The target is a DUF4913 domain-containing protein from Phytoactinopolyspora, possibly just one domain of it: MLSVADRSRDLDDGPDPGPARPINWDRLSASEAEREWLVLNKWVDWLRSTYNLTDFVVPPYWHRHPALVWELSALHLYWLDAYSGCARDPLNWHREFADSRARLREWVASSGEMSSITWPGESGANTRHDADFVLFVADDVNRRRAAETARHDDGRNPR

Its site is a helical surface, met by an 81-residue minibinder that starts as: SEAEREEKLAQAETILRQMLYILDNNDPALDNYEEGDTWKDMFEDLLKKIGLSEDDREELVEEFEEAVDELVEDRERRRRR

Predicted starting complex, target first:
């Protein structure tokens, strides 16, 4: 039997715990990163299709640009939260999405990414896009795995 | 070295899991898998890029083909339920 006092510990001077915590891509384990890349990629594909986003907002190689990854990841987590609570939350998400689209567009323009894009070679570009994503993630996961091994060994023999 | 080979094999397994995930979430690609060698060729090309030996590549390509067969059978089992 749980007392009300055990359940009444509120944040005394900050917001409550909730919305979902953001993903810190610098601290994901290899296993977590592999899953988060796949989940994010699927959602980004949905986002591009559903809102008819152009390559000027989300280019095919967005995964290679940390600013785009961090923004899209945060947007995705907020989207999940917005559809798990109050009916007004999705409208708030759309407001933030408008701001996100502007930032993404600016970052893509400044990165030069749009040079790699569109037609011609679209059929080959689709195949190369999937291959590039898979190779990039495999390399990223491998790098994280190596770092995890190094930290574990250092933890055994602290200096 | 053996440690380098094992690292490349772990990387290859990550590639395998990702390609199977993408295929499993793309019904047209899975439905038409056998008509082209595009997915098989892509998998083998990625294994070449990470530096796997020819023998390891041949073995992993066979595993990829068997895994795709399992995806198709698993889909058929879900559809029959």
């Amino acid at each position: 039997m749980l007392s009300v006092a055990d359940r009444s510990r509120d944040l005394d001077d900050g917001p409550d715990p909730g919305p979902a915590r953001p993903i810190n891509w610098d601290r994901l384990s290899a296993s977590e990163a592999e899953r988060e890349w796949l989940v994010l990629n699927k959602w980004v594909d949905w986002l591009r299709s559903t809102y008819n986003l152009t390559d000027f907002v989300v280019p095919p190689y967005w995964h290679r640009h940390p600013a785009l990854v961090w923004e899209l990841s945060a947007l995705h987590l907020y989207w999940l939260d917005a559809y798990s609570g109050c009916a007004r939350d999705p409208l708030n998400w759309h407001r933030e999405f408008a701001d996100s689209r502007a930032r993404l567009r600016e970052w893509v323009a400044s990165s030069g990414e749009m040079s790699s894009i569109t037609w011609p070679g679209e059929s080959g570009a689709n195949t190369r896009h999937d291959a590039d994503f898979v190779l990039f993630v495999a390399d990223d996961v491998n790098r994280r795995r190596a770092a995890e091994t190094a930290r574990h060994d250092d933890g055994r023999n602290p200096r | 070295s053996e440690a380098e080979r094992e690292e490349k094999l772990a990387q290859a397994e990550t590639i395998l899991r990702q390609m199977l995930y993408i295929l499993d979430n793309n019904d047209p690609a899975l439905d038409n898998y056998e008509e082209g060698d595009t997915w098989k060729d892509m998998f083998e090309d990625l294994l070449k890029k990470i530096g796997l030996s020819e023998d390891d590549r041949e073995e992993l390509v066979e595993e990829f083909e068997e895994a795709v067969d399992e995806l198709v059978e698993d889909r058929e089992r879900r559809r029959r339920r």

On the target, Leu38, Ala131, Val134, Val137, Ala138 and Val141 offer nonpolar surface, accompanied by the polar Glu34, Lys42, Asp130, Asp139, Asn142 and Arg145. The binder faces them with its first and third helices. Every structure and binding verdict here comes from computation rather than experiment. Each variant is compared with its parent, the best design so far.

What verdict would you give Tyr21Phe, in the binder's first helix? Neutral; predicted binding is about level. Tyrosine rests against target Leu38, and phenylalanine keeps that contact while also reaching Lys42. The hydroxyl seems dispensable, but removing it brings no clear gain, so Tyr21 stays.

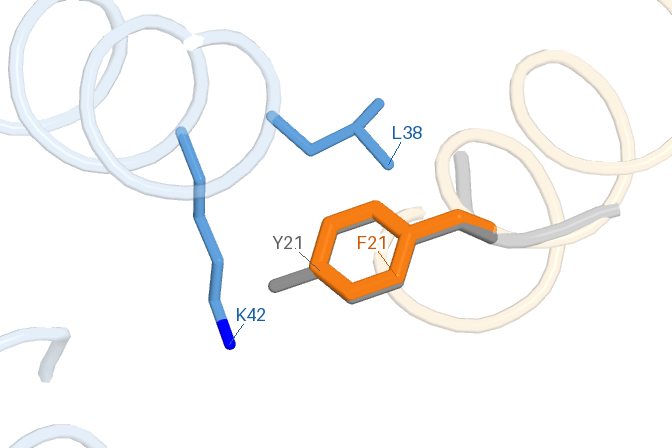
Tyr21Phe, with the old side chain in gray, the new one in orange, and target Leu38 and Lys42 in blue. Only one of the repeated predictions is pictured each time, with dashes for its possible hydrogen bonds; the text counts only contacts that most of the models share.

Were the same helix to carry Ile22Leu, how would the binder fare? Likely better than the parent. Isoleucine only grazes target Val134, whereas leucine settles against Asp130. Moving the branch one carbon away from the backbone may improve the fit, and leucine generally suits a helix better. This variant becomes the parent.

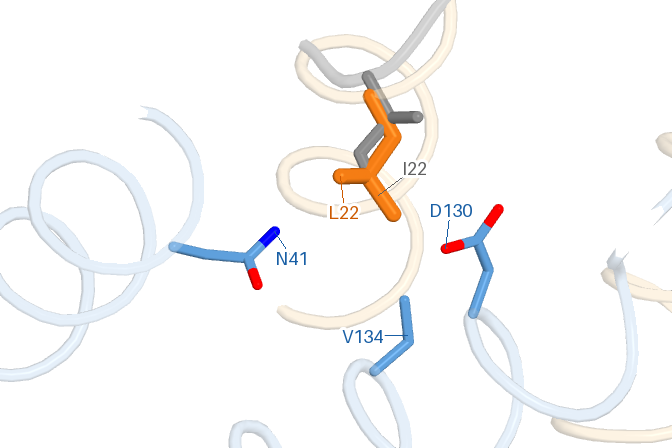
Ile22Leu beside target Asn41, Asp130 and Val134.

How does Thr14Tyr, also in the first helix, bind compared with the parent? Far more weakly, the prediction says. Threonine fits against target Ala138 and Val141 and hydrogen-bonds to Arg145. The variant cannot be placed reliably, so its contacts are unknown, though the large ring plausibly lacks room. Thr14 stays.

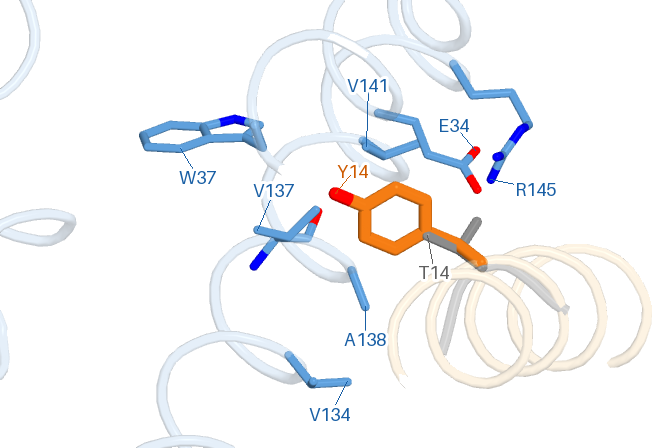
Thr14Tyr laid onto the parent's pose, near target Glu34, Trp37, Ala138, Val141 and Arg145.

Up, down or flat: what does the smaller Thr14Asn do to binding? Down, and the predicted fall is steep. Again no dependable arrangement emerges. Bulk alone is an unlikely cause; asparagine lacks threonine's branch next to the backbone and its methyl group, which may be what suit target Ala138 and Val141. The parent is kept.

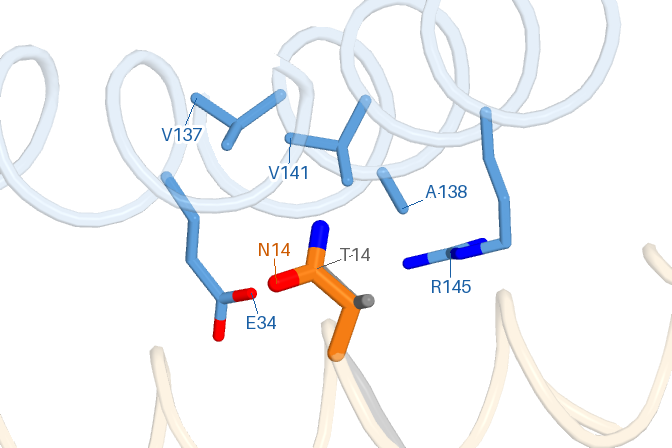
Thr14Asn laid onto the parent's pose, near target Ala138, Val141 and Arg145.

What is your verdict on Leu46Phe, in the binder's third helix? Strongly unfavourable; computed binding drops sharply. Leucine lies against target Ala131 and Val134, while the variant has no trustworthy placement. Both side chains are hydrophobic, so the trouble is probably the ring's size and rigidity. Leu46 remains.

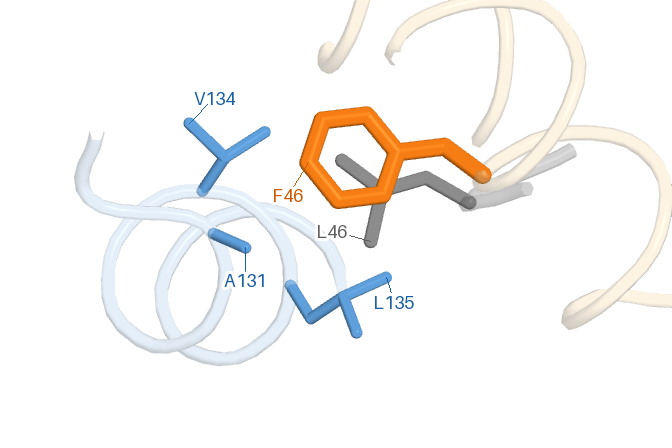
Leu46Phe with target Ala131, Val134 and Leu135.

Were the first helix to carry Ala10Glu, Leu22Gln and Asn25His together, how would the binder fare? Likely far worse. Ala10 sits against target Arg145, which glutamate hardly reaches despite its opposite charge. Gln22 gives up target Asp130 and merely brushes Phe133 and Val134. His25 touches target Lys42 without asparagine's hydrogen bond, and binder Thr14 loses its bond to Arg145. The blame cannot be assigned to any one substitution, and none is kept.

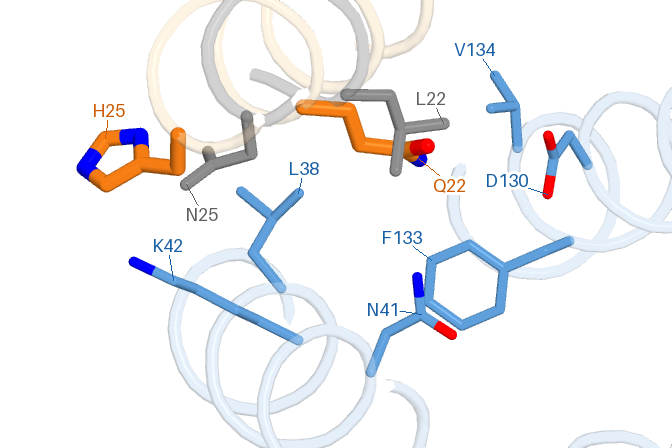
Leu22Gln and Asn25His with target Lys42, Asp130, Phe133 and Val134.

How does a variant with Glu7Met, Ile15Lys and Leu22Gln, all in the first helix, compare? It is predicted to bind much more weakly. In the parent, Glu7 skims target Asn142, Ile15 covers Val134 and Ala138, and Leu22 meets Asp130; the variant's contacts cannot be established. Lysine's charge on a nonpolar patch is one suspect, as is Leu22Gln, shared with the previous variant, but neither is tested alone. All three are dropped.

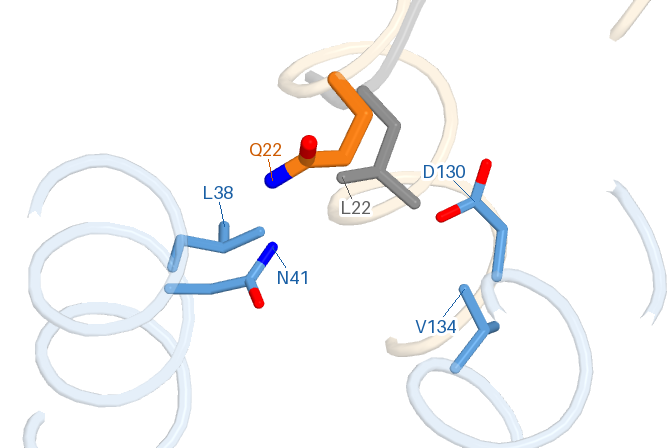
Leu22Gln laid onto the parent's pose, with target Leu38, Asn41, Asp130 and Val134.

Does Met42His, in the binder's third helix, send binding up, down or nowhere? Far down, by prediction. Methionine stretches across target Thr127, Asp130 and Ala131, whereas histidine makes no consistent contact. The binder shifts, losing the hydrogen bonds from its Gln11 to target Asp139 and from its Thr14 to Arg145. The flexible methionine may therefore help position the whole interface, and it stays.

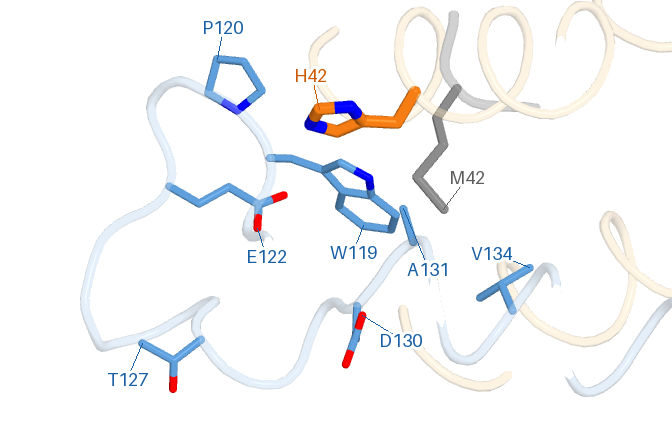
Met42His among target residues including Thr127, Asp130 and Ala131.

What verdict would you give Tyr21Phe now that the parent carries Leu22? Neutral; expected binding hardly moves. Phenylalanine again keeps target Leu38 and adds Lys42, suggesting that the ring common to both residues does the useful work. Tyr21 is retained.

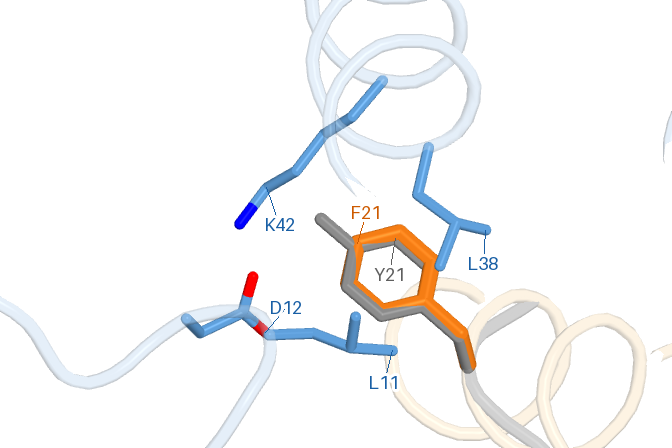
Tyr21Phe, with the parent laid onto the variant's pose, near target Leu11, Asp12, Leu38 and Lys42.

How would the binder fare with Gln18Phe in its first helix? Likely worse than the parent. Glutamine touches target Leu38, Val134 and Val137, and phenylalanine adds Glu34, Trp37 and Phe133. Binder Tyr21 gains a hydrogen bond to the backbone of target Leu38, but binder Gln11 loses its own to Asp139. Accommodating the ring may disturb the fit farther along the helix, so touching more residues need not help. The substitution is dropped.

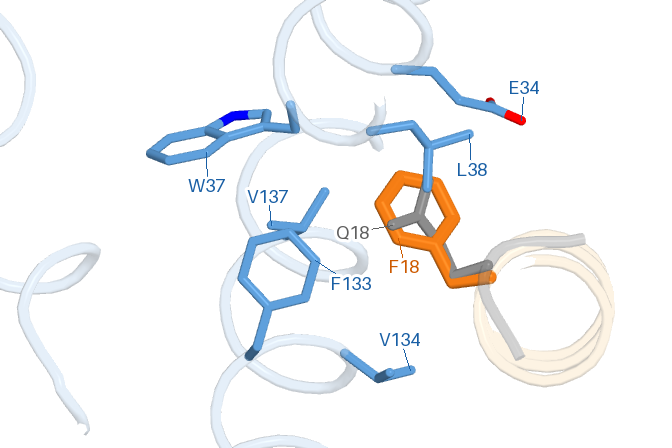
Gln18Phe with target Glu34, Trp37, Leu38, Phe133, Val134 and Val137.

How does Arg17Asn, one position earlier, bind relative to the parent? More weakly, as modelled. Arginine forms a salt bridge with target Glu34, which the short, neutral asparagine scarcely reaches. That bridge apparently outweighs any repulsion between the binder's arginine and nearby target Arg145. Arg17 stays.

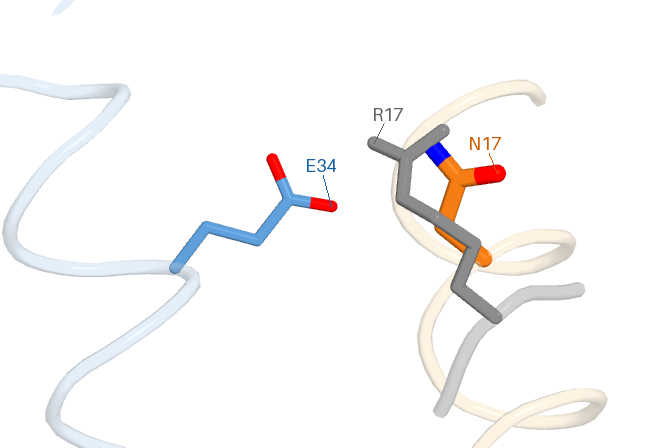
Arg17Asn opposite target Glu34.

Up, down or flat for Gln11Met, in the first helix? Predicted binding goes up. Glutamine lies against target Ala138 and Asn142 and hydrogen-bonds to Asp139. Methionine gives up that bond but lies along all three residues, and its flexible, nonpolar chain may cover them well enough to repay the loss. This is the new parent.

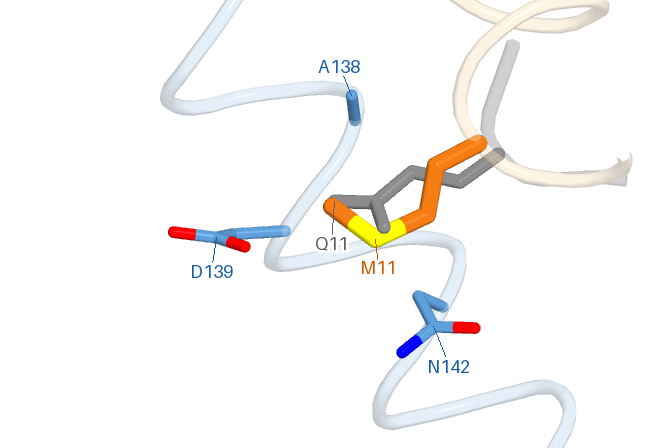
Gln11Met with target Ala138, Asp139 and Asn142.

How would you judge Glu7Thr, Ala10Trp and Thr14Met together, on successive turns of that helix? Very unfavourable; modelled binding falls a long way. In the parent, Glu7 hydrogen-bonds to target Asn142, Ala10 grazes Arg145, and Thr14 touches Glu34, Ala138 and Val141 while bonding to Arg145. The variant yields no reliable complex. Earlier results cast suspicion on replacing Thr14, but the three effects cannot be separated. The parent stands.

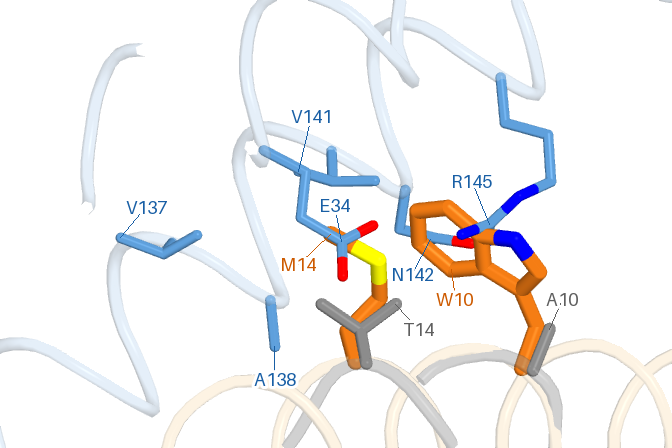
Thr14Met and Ala10Trp laid onto the parent's pose, near target Ala138, Val141, Asn142 and Arg145.

Were the third helix to carry Met42Gln, how would the binder do? Likely worse. Glutamine keeps methionine's contacts with target Thr127 and Ala131 but loses Asp130, and binder Gln18 loses a hydrogen bond to the backbone of target Glu34. The setback is milder than with histidine, perhaps because glutamine mimics methionine's shape, though not its nonpolar character. Met42 is kept.

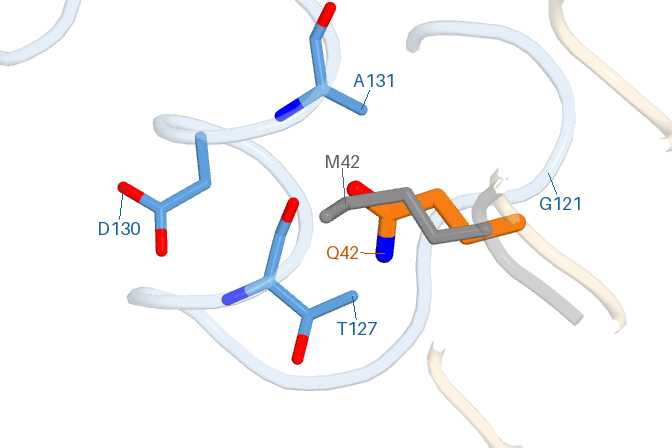
Met42Gln with target Gly121, Thr127, Asp130 and Ala131.

How does a variant combining Met11His and Gln18Leu in the first helix with Thr38Glu in the third compare? It is predicted to bind more tightly. His11 keeps methionine's contacts with target Ala138, Asp139 and Asn142 and restores a hydrogen bond to Asp139. Leu18 loses the bond to target Glu34's backbone but adds Ala138 to Leu38, Val134 and Val137, a nonpolar patch that should suit leucine. Binder Glu38 rests on target Thr127, which threonine only brushes.

Elsewhere, binder Leu46 trades target Ala131 for Leu135, and binder Glu7 no longer lies against Asn142. No substitution can claim the gain alone, and all three pass into the new parent.

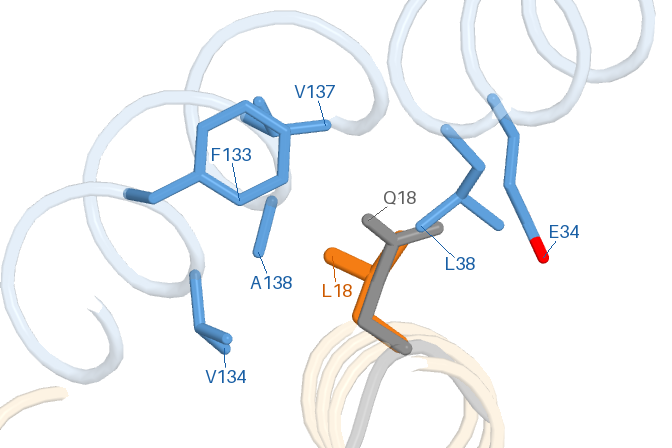
Gln18Leu with target Glu34, Leu38, Val134, Val137 and Ala138.

Up, down or flat: how does Thr14Ile affect binding? About flat, by prediction. Isoleucine keeps target Ala138 and Val141 and adds Asn142, but cannot hydrogen-bond to Arg145. Meanwhile binder Glu7 gains a salt bridge to target Arg145, His11 a hydrogen bond to Asn142, and Leu18 a contact with Glu34, and binder Arg17 is no longer close to Arg145. Unlike tyrosine and asparagine, isoleucine branches as threonine does, so shape may matter more here than the hydroxyl. With no net gain, Thr14 stays.

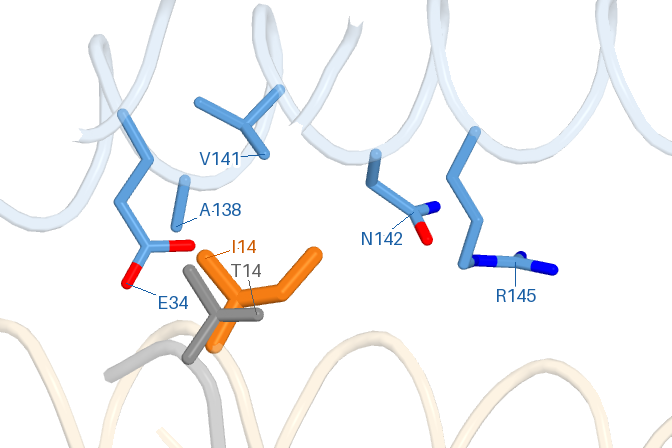
Thr14Ile with target Glu34, Ala138, Val141, Asn142 and Arg145.

What verdict would you give Ala10Tyr, in the first helix? Neutral; computed binding is about the same. Tyrosine keeps alanine's contact with target Arg145 and adds a hydrogen bond to it, while binder Leu18 reaches Glu34. However, binder Thr14 loses its bond to Arg145, and binder Ile15 and Glu38 lose their contacts with target Ala138 and Thr127, respectively. Gains and losses seem to cancel, and Ala10 stays.

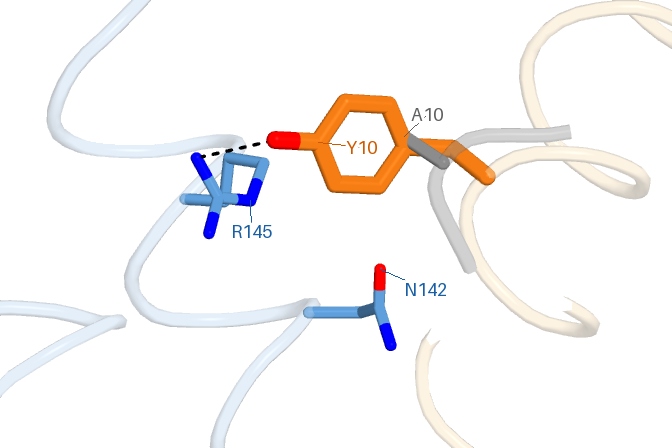
Ala10Tyr with target Asn142 and Arg145.

The best design overall carries Gln11His, Gln18Leu, Ile22Leu and Thr38Glu. Its interface is modelled with confidence, and it is predicted to bind far better than the starting design: SEAEREEKLAHAETILRLMLYLLDNNDPALDNYEEGDEWKDMFEDLLKKIGLSEDDREELVEEFEEAVDELVEDRERRRRR

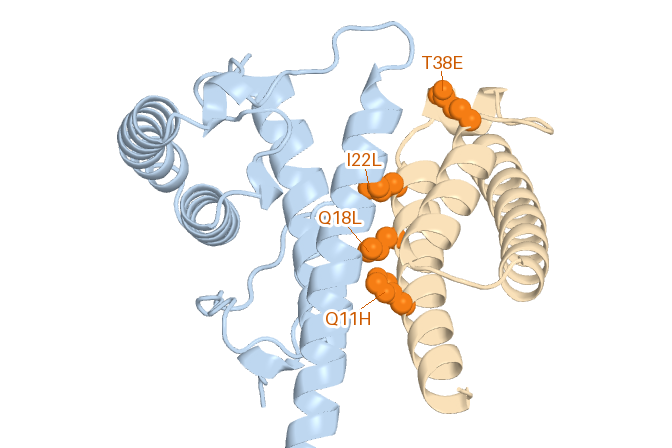
The final complex, with the target in pale blue, the binder in pale orange, and side chains that differ from the start as orange spheres.

What, then, does this target want from a binder? The predictions favour moderately sized nonpolar side chains over the surface around target Val134 and Ala138: binder Ile15, Leu18 and Met19 from the first helix and Leu46 from the third. Near target Asp130, they prefer leucine at binder position 22 and methionine at 42. Position 14 appears to need a compact residue branched next to the backbone, either threonine or isoleucine, while position 21 accepts tyrosine or phenylalanine.

Around that core, the favoured design pairs binder Arg17 with target Glu34, Asn25 with target Lys42, and His11 with target Asp139, although methionine also serves at 11. Support for His11, Leu18 and Glu38 comes only as a group. The predictions argue against the aromatic rings tried at 14, 18 and 46, asparagine at 14, polar replacements for Met42, and giving up the salt bridge at 17.